# Minibinder variants against an Alteromonadales orphan protein

The target is an orphan protein from Alteromonadales.

Target sequence: MQVDKNEHYDFSLKNDYGNVNFYVDNNIIVAEFSGSIDTDILSVYGKKLINTTAQFNGNPWGYISDSRKVLAATPEAELLLTKIGKKMQAANCFISAYVMTSAIAISQMSRVLNSVGRDGTKCIFSEVESAKQYVIKHLKNSQAD

Starting binder: MTKEEIRQTLKDMAKILKEVKAHHMAKIKTKGPEKKEGALSFLRRIQKQMRSDMADLTILLNQ

Predicted structure:
């Protein structure tokens, strides 16, 4: 069972170094990052992301980041990712999954995830389908409770 | 982490460091002089973080 990709993004932002797109699919926000990630992209992205969570009315939601095309983030961007991650938790992000191939990006995201109390070994994936199934399964479990 | 896992991670990071440099240098070649310096500064900031991460792992490997 696959979540269909939305070809019309709700948000798109690009600079000289990288880009991000995202859309909302029911109670899952799906982001796509590429390139090298800086604070200019993340500051705008972070505000849009958090404002978007208002539509969930405090209910649990899921996050998927397809970051297979990300090379690395700047040190400042890594710190900002931690801040965004904490805001996502405060907005009741129940489950998150990250798809990454760069050893540097994985190391950076593992630090970010650990700082917000999540285990990067459980929520970083090499394939998009695996991340989708993980998020869908865990969101289904949250509803059964 | 085992020492072998650390060694493999360092290898993978070194590969990414080369890829990041190649990627950004290709973009820098297409820029005018003013934009070239900004792009070089961006690359150096990423490389600094990557080298710091590798240095931390190297310390763990040698314990």
């Amino acid at each position: 069972m696959q979540v269909d990709k939305n070809e019309h993004y709700d948000f798109s932002l690009k600079n000289d170094y990288g880009n991000v797109n995202f859309y909302v699919d029911n109670n899952i926000i799906v982001a796509e990052f590429s390139g090298s990630i800086d604070t200019d992209i993340l500051s705008v992205y972070g505000k849009k992301l958090i404002n978007t969570t208002a539509q969930f009315n405090g209910n649990p939601w899921g996050y998927i980041s397809d970051s297979r095309k990300v090379l690395a983030a700047t040190p400042e961007a890594e710190l900002l990712l931690t801040k965004i991650g904490k805001k996502m938790q405060a907005a009741n992000c129940f489950i998150s999954a990250y798809v990454m191939t760069s050893a540097i990006a994985i190391s950076q995201m593992s630090r970010v995830l650990n700082s917000v109390g999540r285990d990067g070994t459980k929520c970083i994936f090499s394939e998009v389908e695996s991340a989708k199934q993980y998020v869908i399964k865990h969101l289904k479990n949250s509803q059964a409770d | 982490m085992t020492k072998e896992e650390i060694r493999q991670t360092l290898k993978d990071m070194a590969k990414i460091l080369k890829e990041v440099k190649a990627h950004h240098m290709a973009k820098i070649k297409t820029k005018g002089p003013e934009k070239k310096e900004g792009a070089l500064s961006f690359l150096r900031r990423i490389q600094k973080q990557m080298r710091s991460d590798m240095a931390d792992l190297t310390i763990l490997l040698n314990q």

Every structure and outcome here is computed, so the comparisons reflect predicted interfaces and not measured affinities.

## The surface around target I104, P75 and R111

What happens to predicted affinity when M13S is introduced into the binder's first helix?

Prediction: Affinity falls relative to the baseline, the best design so far, which here is the starting binder. M13 rests against target A103 and I104, whereas the serine variant cannot be placed reliably on the target. Losing methionine's nonpolar bulk is a plausible cause, and M13 stays.

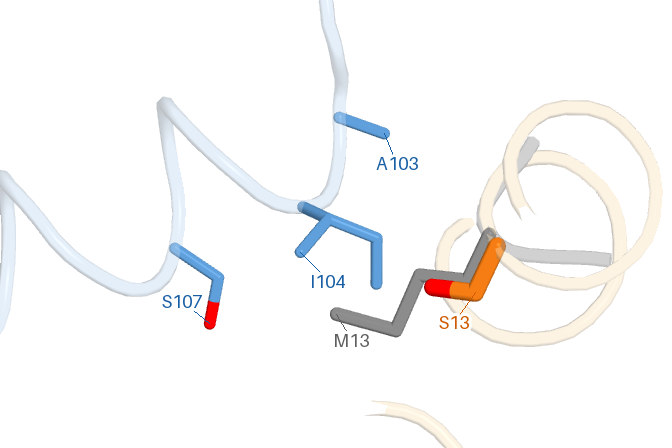
M13S beside target A103, I104 and S107, with the old side chain in gray, the new one in orange and target residues in blue. Each close-up shows one of several predicted models, with close polar atoms joined by dashes; the description keeps to bonds found in a majority of the models.

Claim: the Q49F variant and the baseline are expected to bind about equally. True or false?

Prediction: True, about equally. Binder Q49, in the second helix, lies against target P75. Phenylalanine keeps that contact and reaches target Q108 without evident benefit, so Q49 remains.

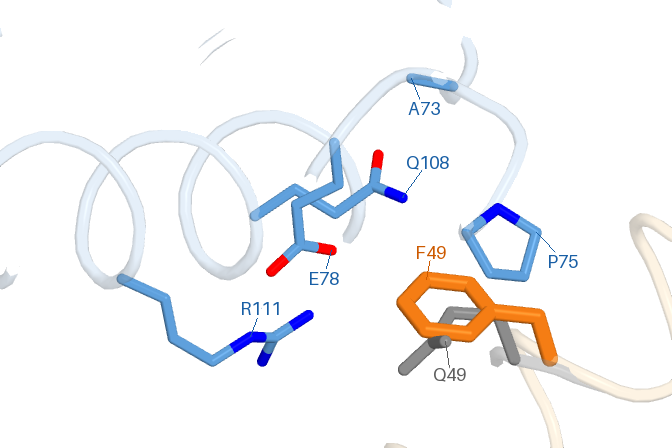
Q49F with target P75, E78 and Q108.

True or false: D53S, in the second helix, would cost the binder some predicted binding?

Prediction: False; binding is retained. The salt bridge to target R111 gives way to a glancing contact, while binder Q49 gains a hydrogen bond to target E78 that may compensate. The baseline is unchanged.

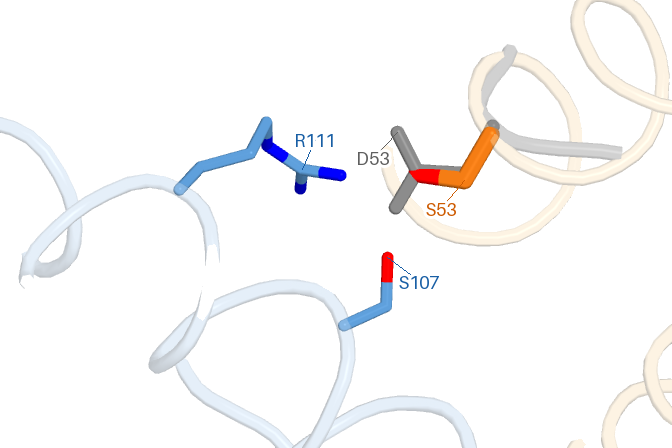
D53S with target S107 and R111.

Is modelled binding lost with Q49L?

Prediction: No, it's preserved. Like phenylalanine, leucine keeps the contact with target P75 and adds Q108. Extra nonpolar surface seems to earn little here, and the mutation is not kept.

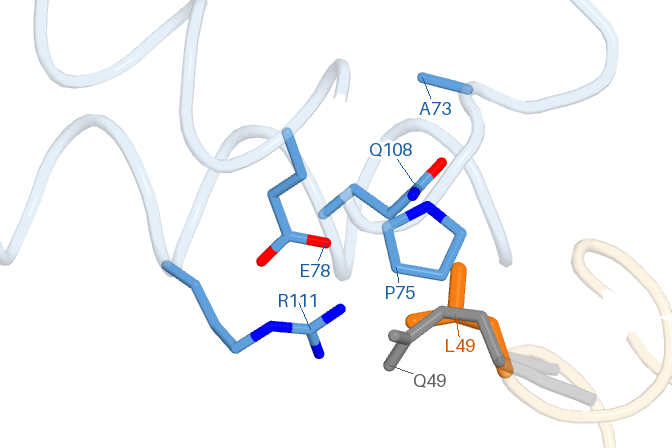
Q49L with target P75, E78 and Q108.

## The target's S102–I104 backbone and the loops around Y17

How does I16E change predicted binding?

Prediction: It boosts binding greatly. In the first helix, I16 simply leans on target S102 and I104. Glutamate lies along S102, A103 and I104, hydrogen bonding to S102 and to the backbone of the other two, although binder V20 loses contact with target L71.

Target A103 and I104 begin a helix, where backbone NH groups lack their usual partners. Supplying an acceptor for them probably explains the gain. I16E enters the baseline.

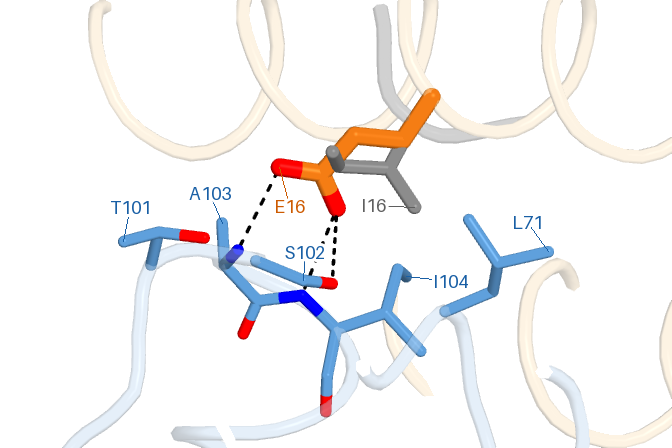
I16E with target S102, A103 and I104.

What happens to expected affinity when F42H is introduced into the second helix?

Prediction: Affinity holds steady. Both rings sit against target Y17, S36, D38 and T74. Histidine adds a hydrogen bond to S36, which may only repay the cost of taking a polar group out of water. The baseline keeps F42.

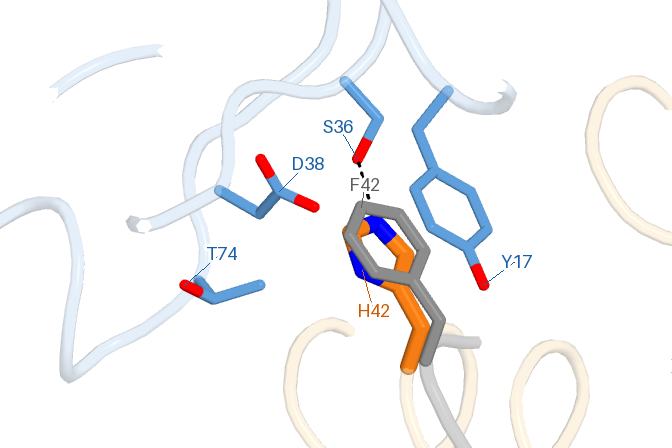
F42H with target Y17, S36, D38 and T74.

Claim: the E16D variant and the baseline have about the same predicted affinity. True or false?

Prediction: False; the variant binds worse. Aspartate still touches target S102 and bonds to the backbone of A103 and I104, but it loses the S102 hydrogen bond and the close fit against A103 and I104. Since the charge is unchanged, shorter reach is the likely problem. E16 stays.

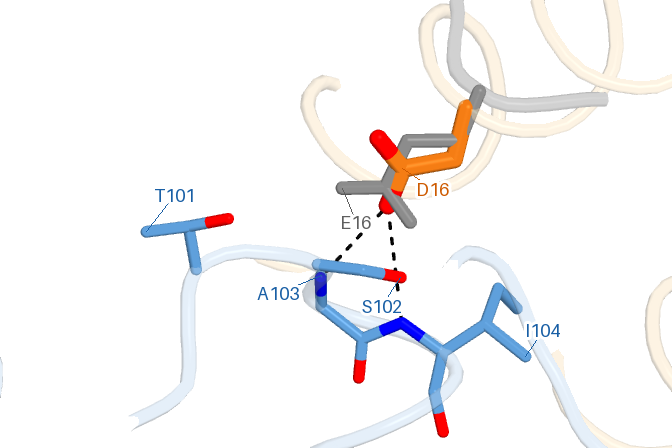
E16D with target S102, A103 and I104.

True or false: K27I, in the first helix, would cost the binder some computed affinity?

Prediction: False; it gains affinity. Lysine's hydrogen bond to the backbone of target D16 is replaced by isoleucine's packing against D16 and Y17. Binder H23 gains a hydrogen bond to the Y17 backbone, and binder H24 now touches Y17 too. Binder V20 regains target L71, while binder I46 loses target A73.

A snugger fit around the tyrosine may account for the result. K27I is carried forward.

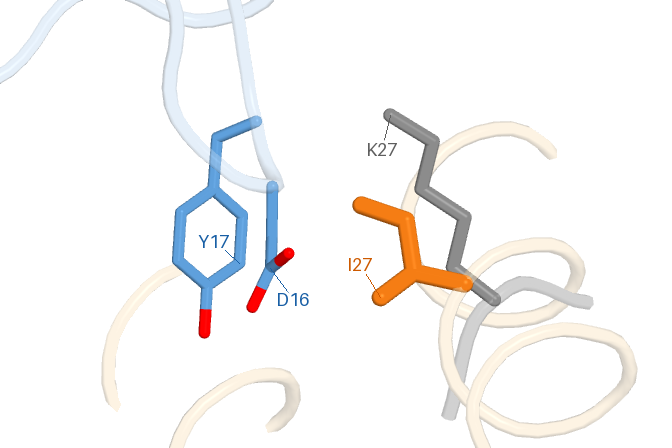
K27I with target D16 and Y17.

Is predicted binding lost with F42K?

Prediction: No, it's gained, and by a large margin. Lysine keeps phenylalanine's contacts with target Y17, D38 and T74, gives up S36, and forms a salt bridge with D38. Binder H24, A39 and R45 also settle against target S36, Y17 and P75, respectively.

Lysine probably suits this site because its hydrocarbon stem can stand in for a ring while its tip offers a charge that phenylalanine, and usually histidine, lacks. F42K joins the baseline.

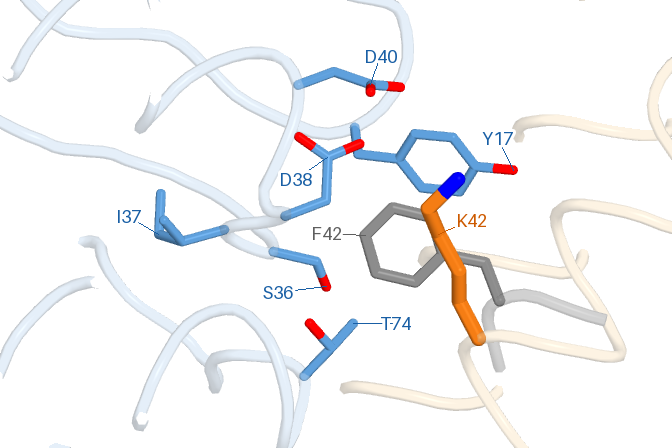
F42K with target Y17, D38, D40 and T74.

Briefly, how do E16W and A39M together change modelled binding?

Prediction: They erode it. Tryptophan spreads over target L71 and T101 through I104 but makes none of glutamate's hydrogen bonds. In the second helix, M39 still touches target Y17 but lacks the hydrogen bond that the A39 backbone makes to it. Binder M13 and K42 also lose packing against target I104 and D38, respectively.

The missing hydrogen bonds are a likely cause, though neither mutation can be blamed alone. Both are dropped.

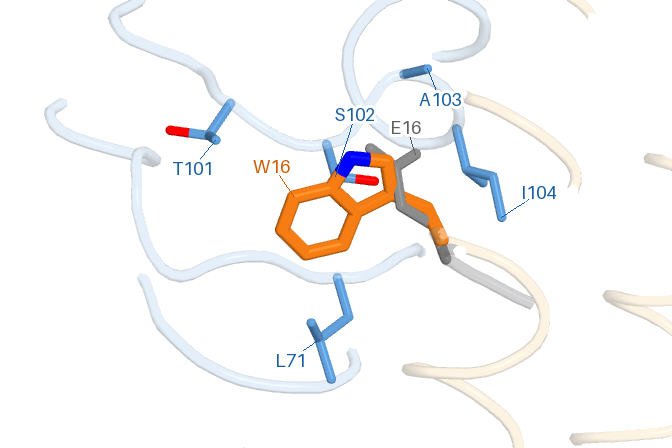
E16W with target L71, S102, A103 and I104.

## Both binder helices around target I104, and the loop contacts

What happens to predicted affinity when L17D is introduced into the first helix?

Prediction: Affinity holds steady. Leucine rests on target I104, which aspartate only grazes, so this contact appears dispensable. The baseline keeps L17.

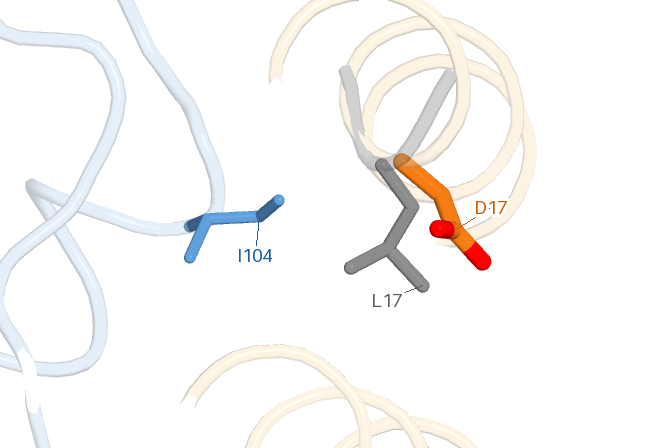
L17D with target I104.

Claim: a variant carrying K31N and M50Q is expected to bind about as well as the baseline. True or false?

Prediction: True, about as well. In the first helix, K31 lies against target D16, which asparagine hardly reaches. In the second, M50 contacts target I104 and Q108, and glutamine keeps only I104. The pair is tolerated but not adopted.

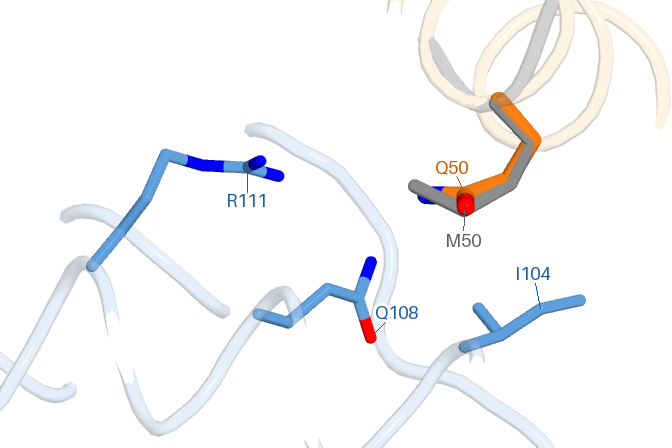
M50Q with target I104, Q108 and R111.

True or false: M50V with D53T would cost the binder some predicted binding?

Prediction: False; it gains binding. Valine keeps methionine's contact with target I104 and gives up Q108, while threonine replaces the salt bridge to target R111 with a hydrogen bond. Elsewhere, binder K42 gains a salt bridge to target D40.

That new bridge may help, but the local contacts do not explain the gain, and neither mutation is tested alone. Both enter the baseline.

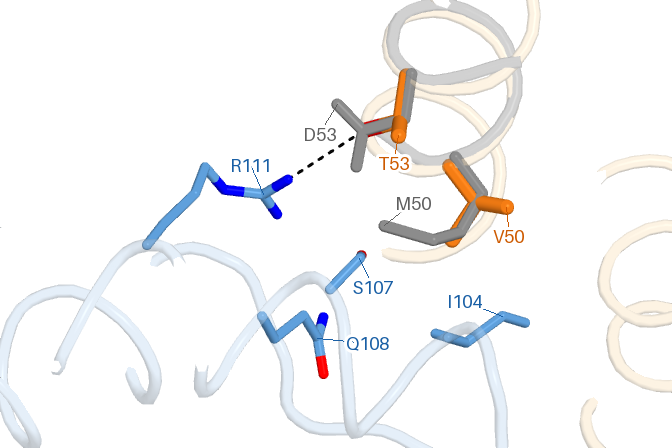
M50V and D53T with target I104, Q108 and R111.

Is computed binding lost with V20T and G38E together?

Prediction: No, it's preserved. In the first helix, V20 sits against target L71, whereas threonine only brushes S36, L71 and A72. In the second, G38 scarcely meets target Y17, whereas glutamate presses against it and adds a hydrogen bond. Binder R45 loses packing against target E76. Gains and losses may cancel, and neither mutation is kept.

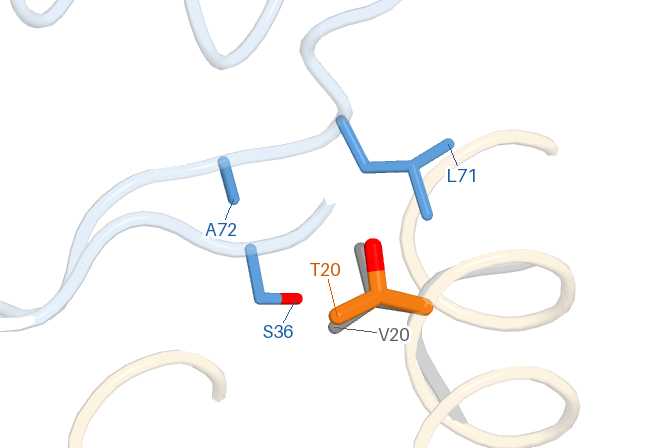
V20T with target S36, L71 and A72.

How does L17I change expected binding?

Prediction: It leaves binding about as it is. Both side chains contact target I104. Together with L17D, this suggests a permissive position, and L17 stays.

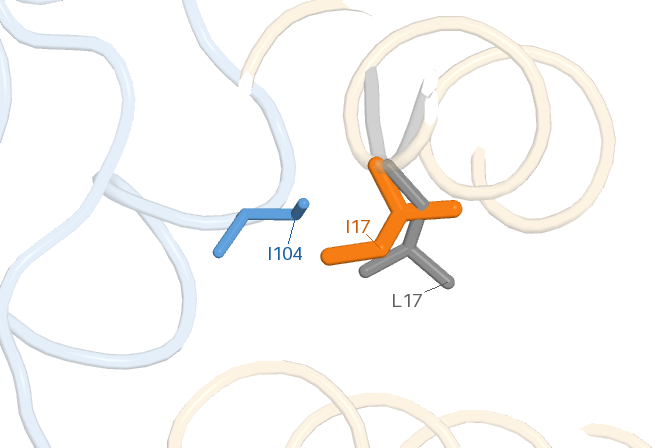
L17I with target I104.

What happens to predicted affinity when the binder carries E16H?

Prediction: Affinity holds steady. Histidine stays close against target S102, A103 and I104 but keeps only the hydrogen bond to the A103 backbone. Binder M13 loses contact with target I104, and binder K42 loses its bridge to target D40.

The contacts do not fully explain why these losses are tolerated. Backbone hydrogen bonding combined with a close fit may matter more than negative charge. E16 is retained.

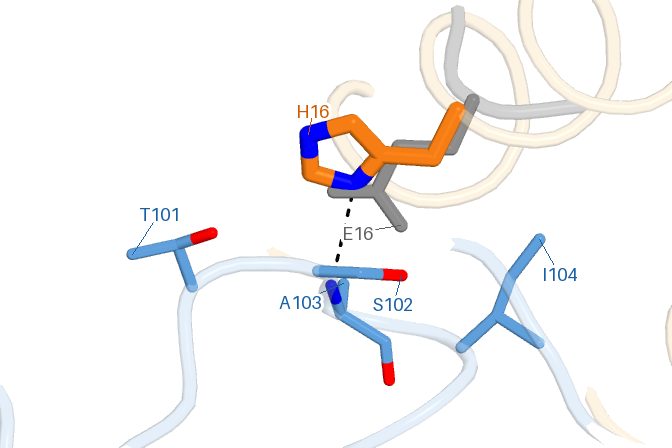
E16H with target S102, A103 and I104.

## The whole interface

The best design carries I16E, K27I, F42K, M50V and D53T. It is predicted to bind far better than the starting binder, and its interface is modelled with confidence.

Final binder: MTKEEIRQTLKDMAKELKEVKAHHMAIIKTKGPEKKEGALSKLRRIQKQVRSTMADLTILLNQ

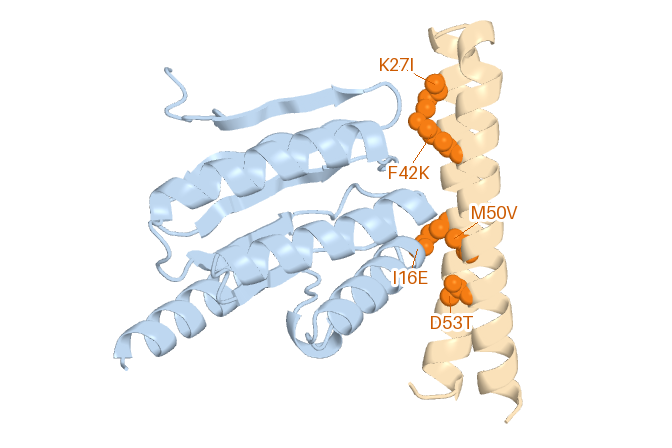
The final complex, with the target in pale blue, the binder in pale orange and side chains that differ from the start as orange spheres.

The predictions favor two polar anchors. Binder position 16 suits a side chain that both fits against target S102–I104 and hydrogen bonds to the backbone there, such as glutamate or histidine. Position 42 favors lysine, lying along target Y17 and T74 and pairing with D38 and D40.

Nonpolar support comes from methionine at binder position 13, against target A103 and I104, and isoleucine at 27, against target D16 and Y17. Valine at 50 and threonine at 53 are favored as a pair, facing target I104 and R111. Positions 17 and 49 accept the substitutions tried without improving.

The predictions argue against shrinking binder M13 to serine, placing isoleucine or the shorter acid aspartate at position 16, or combining E16W with A39M.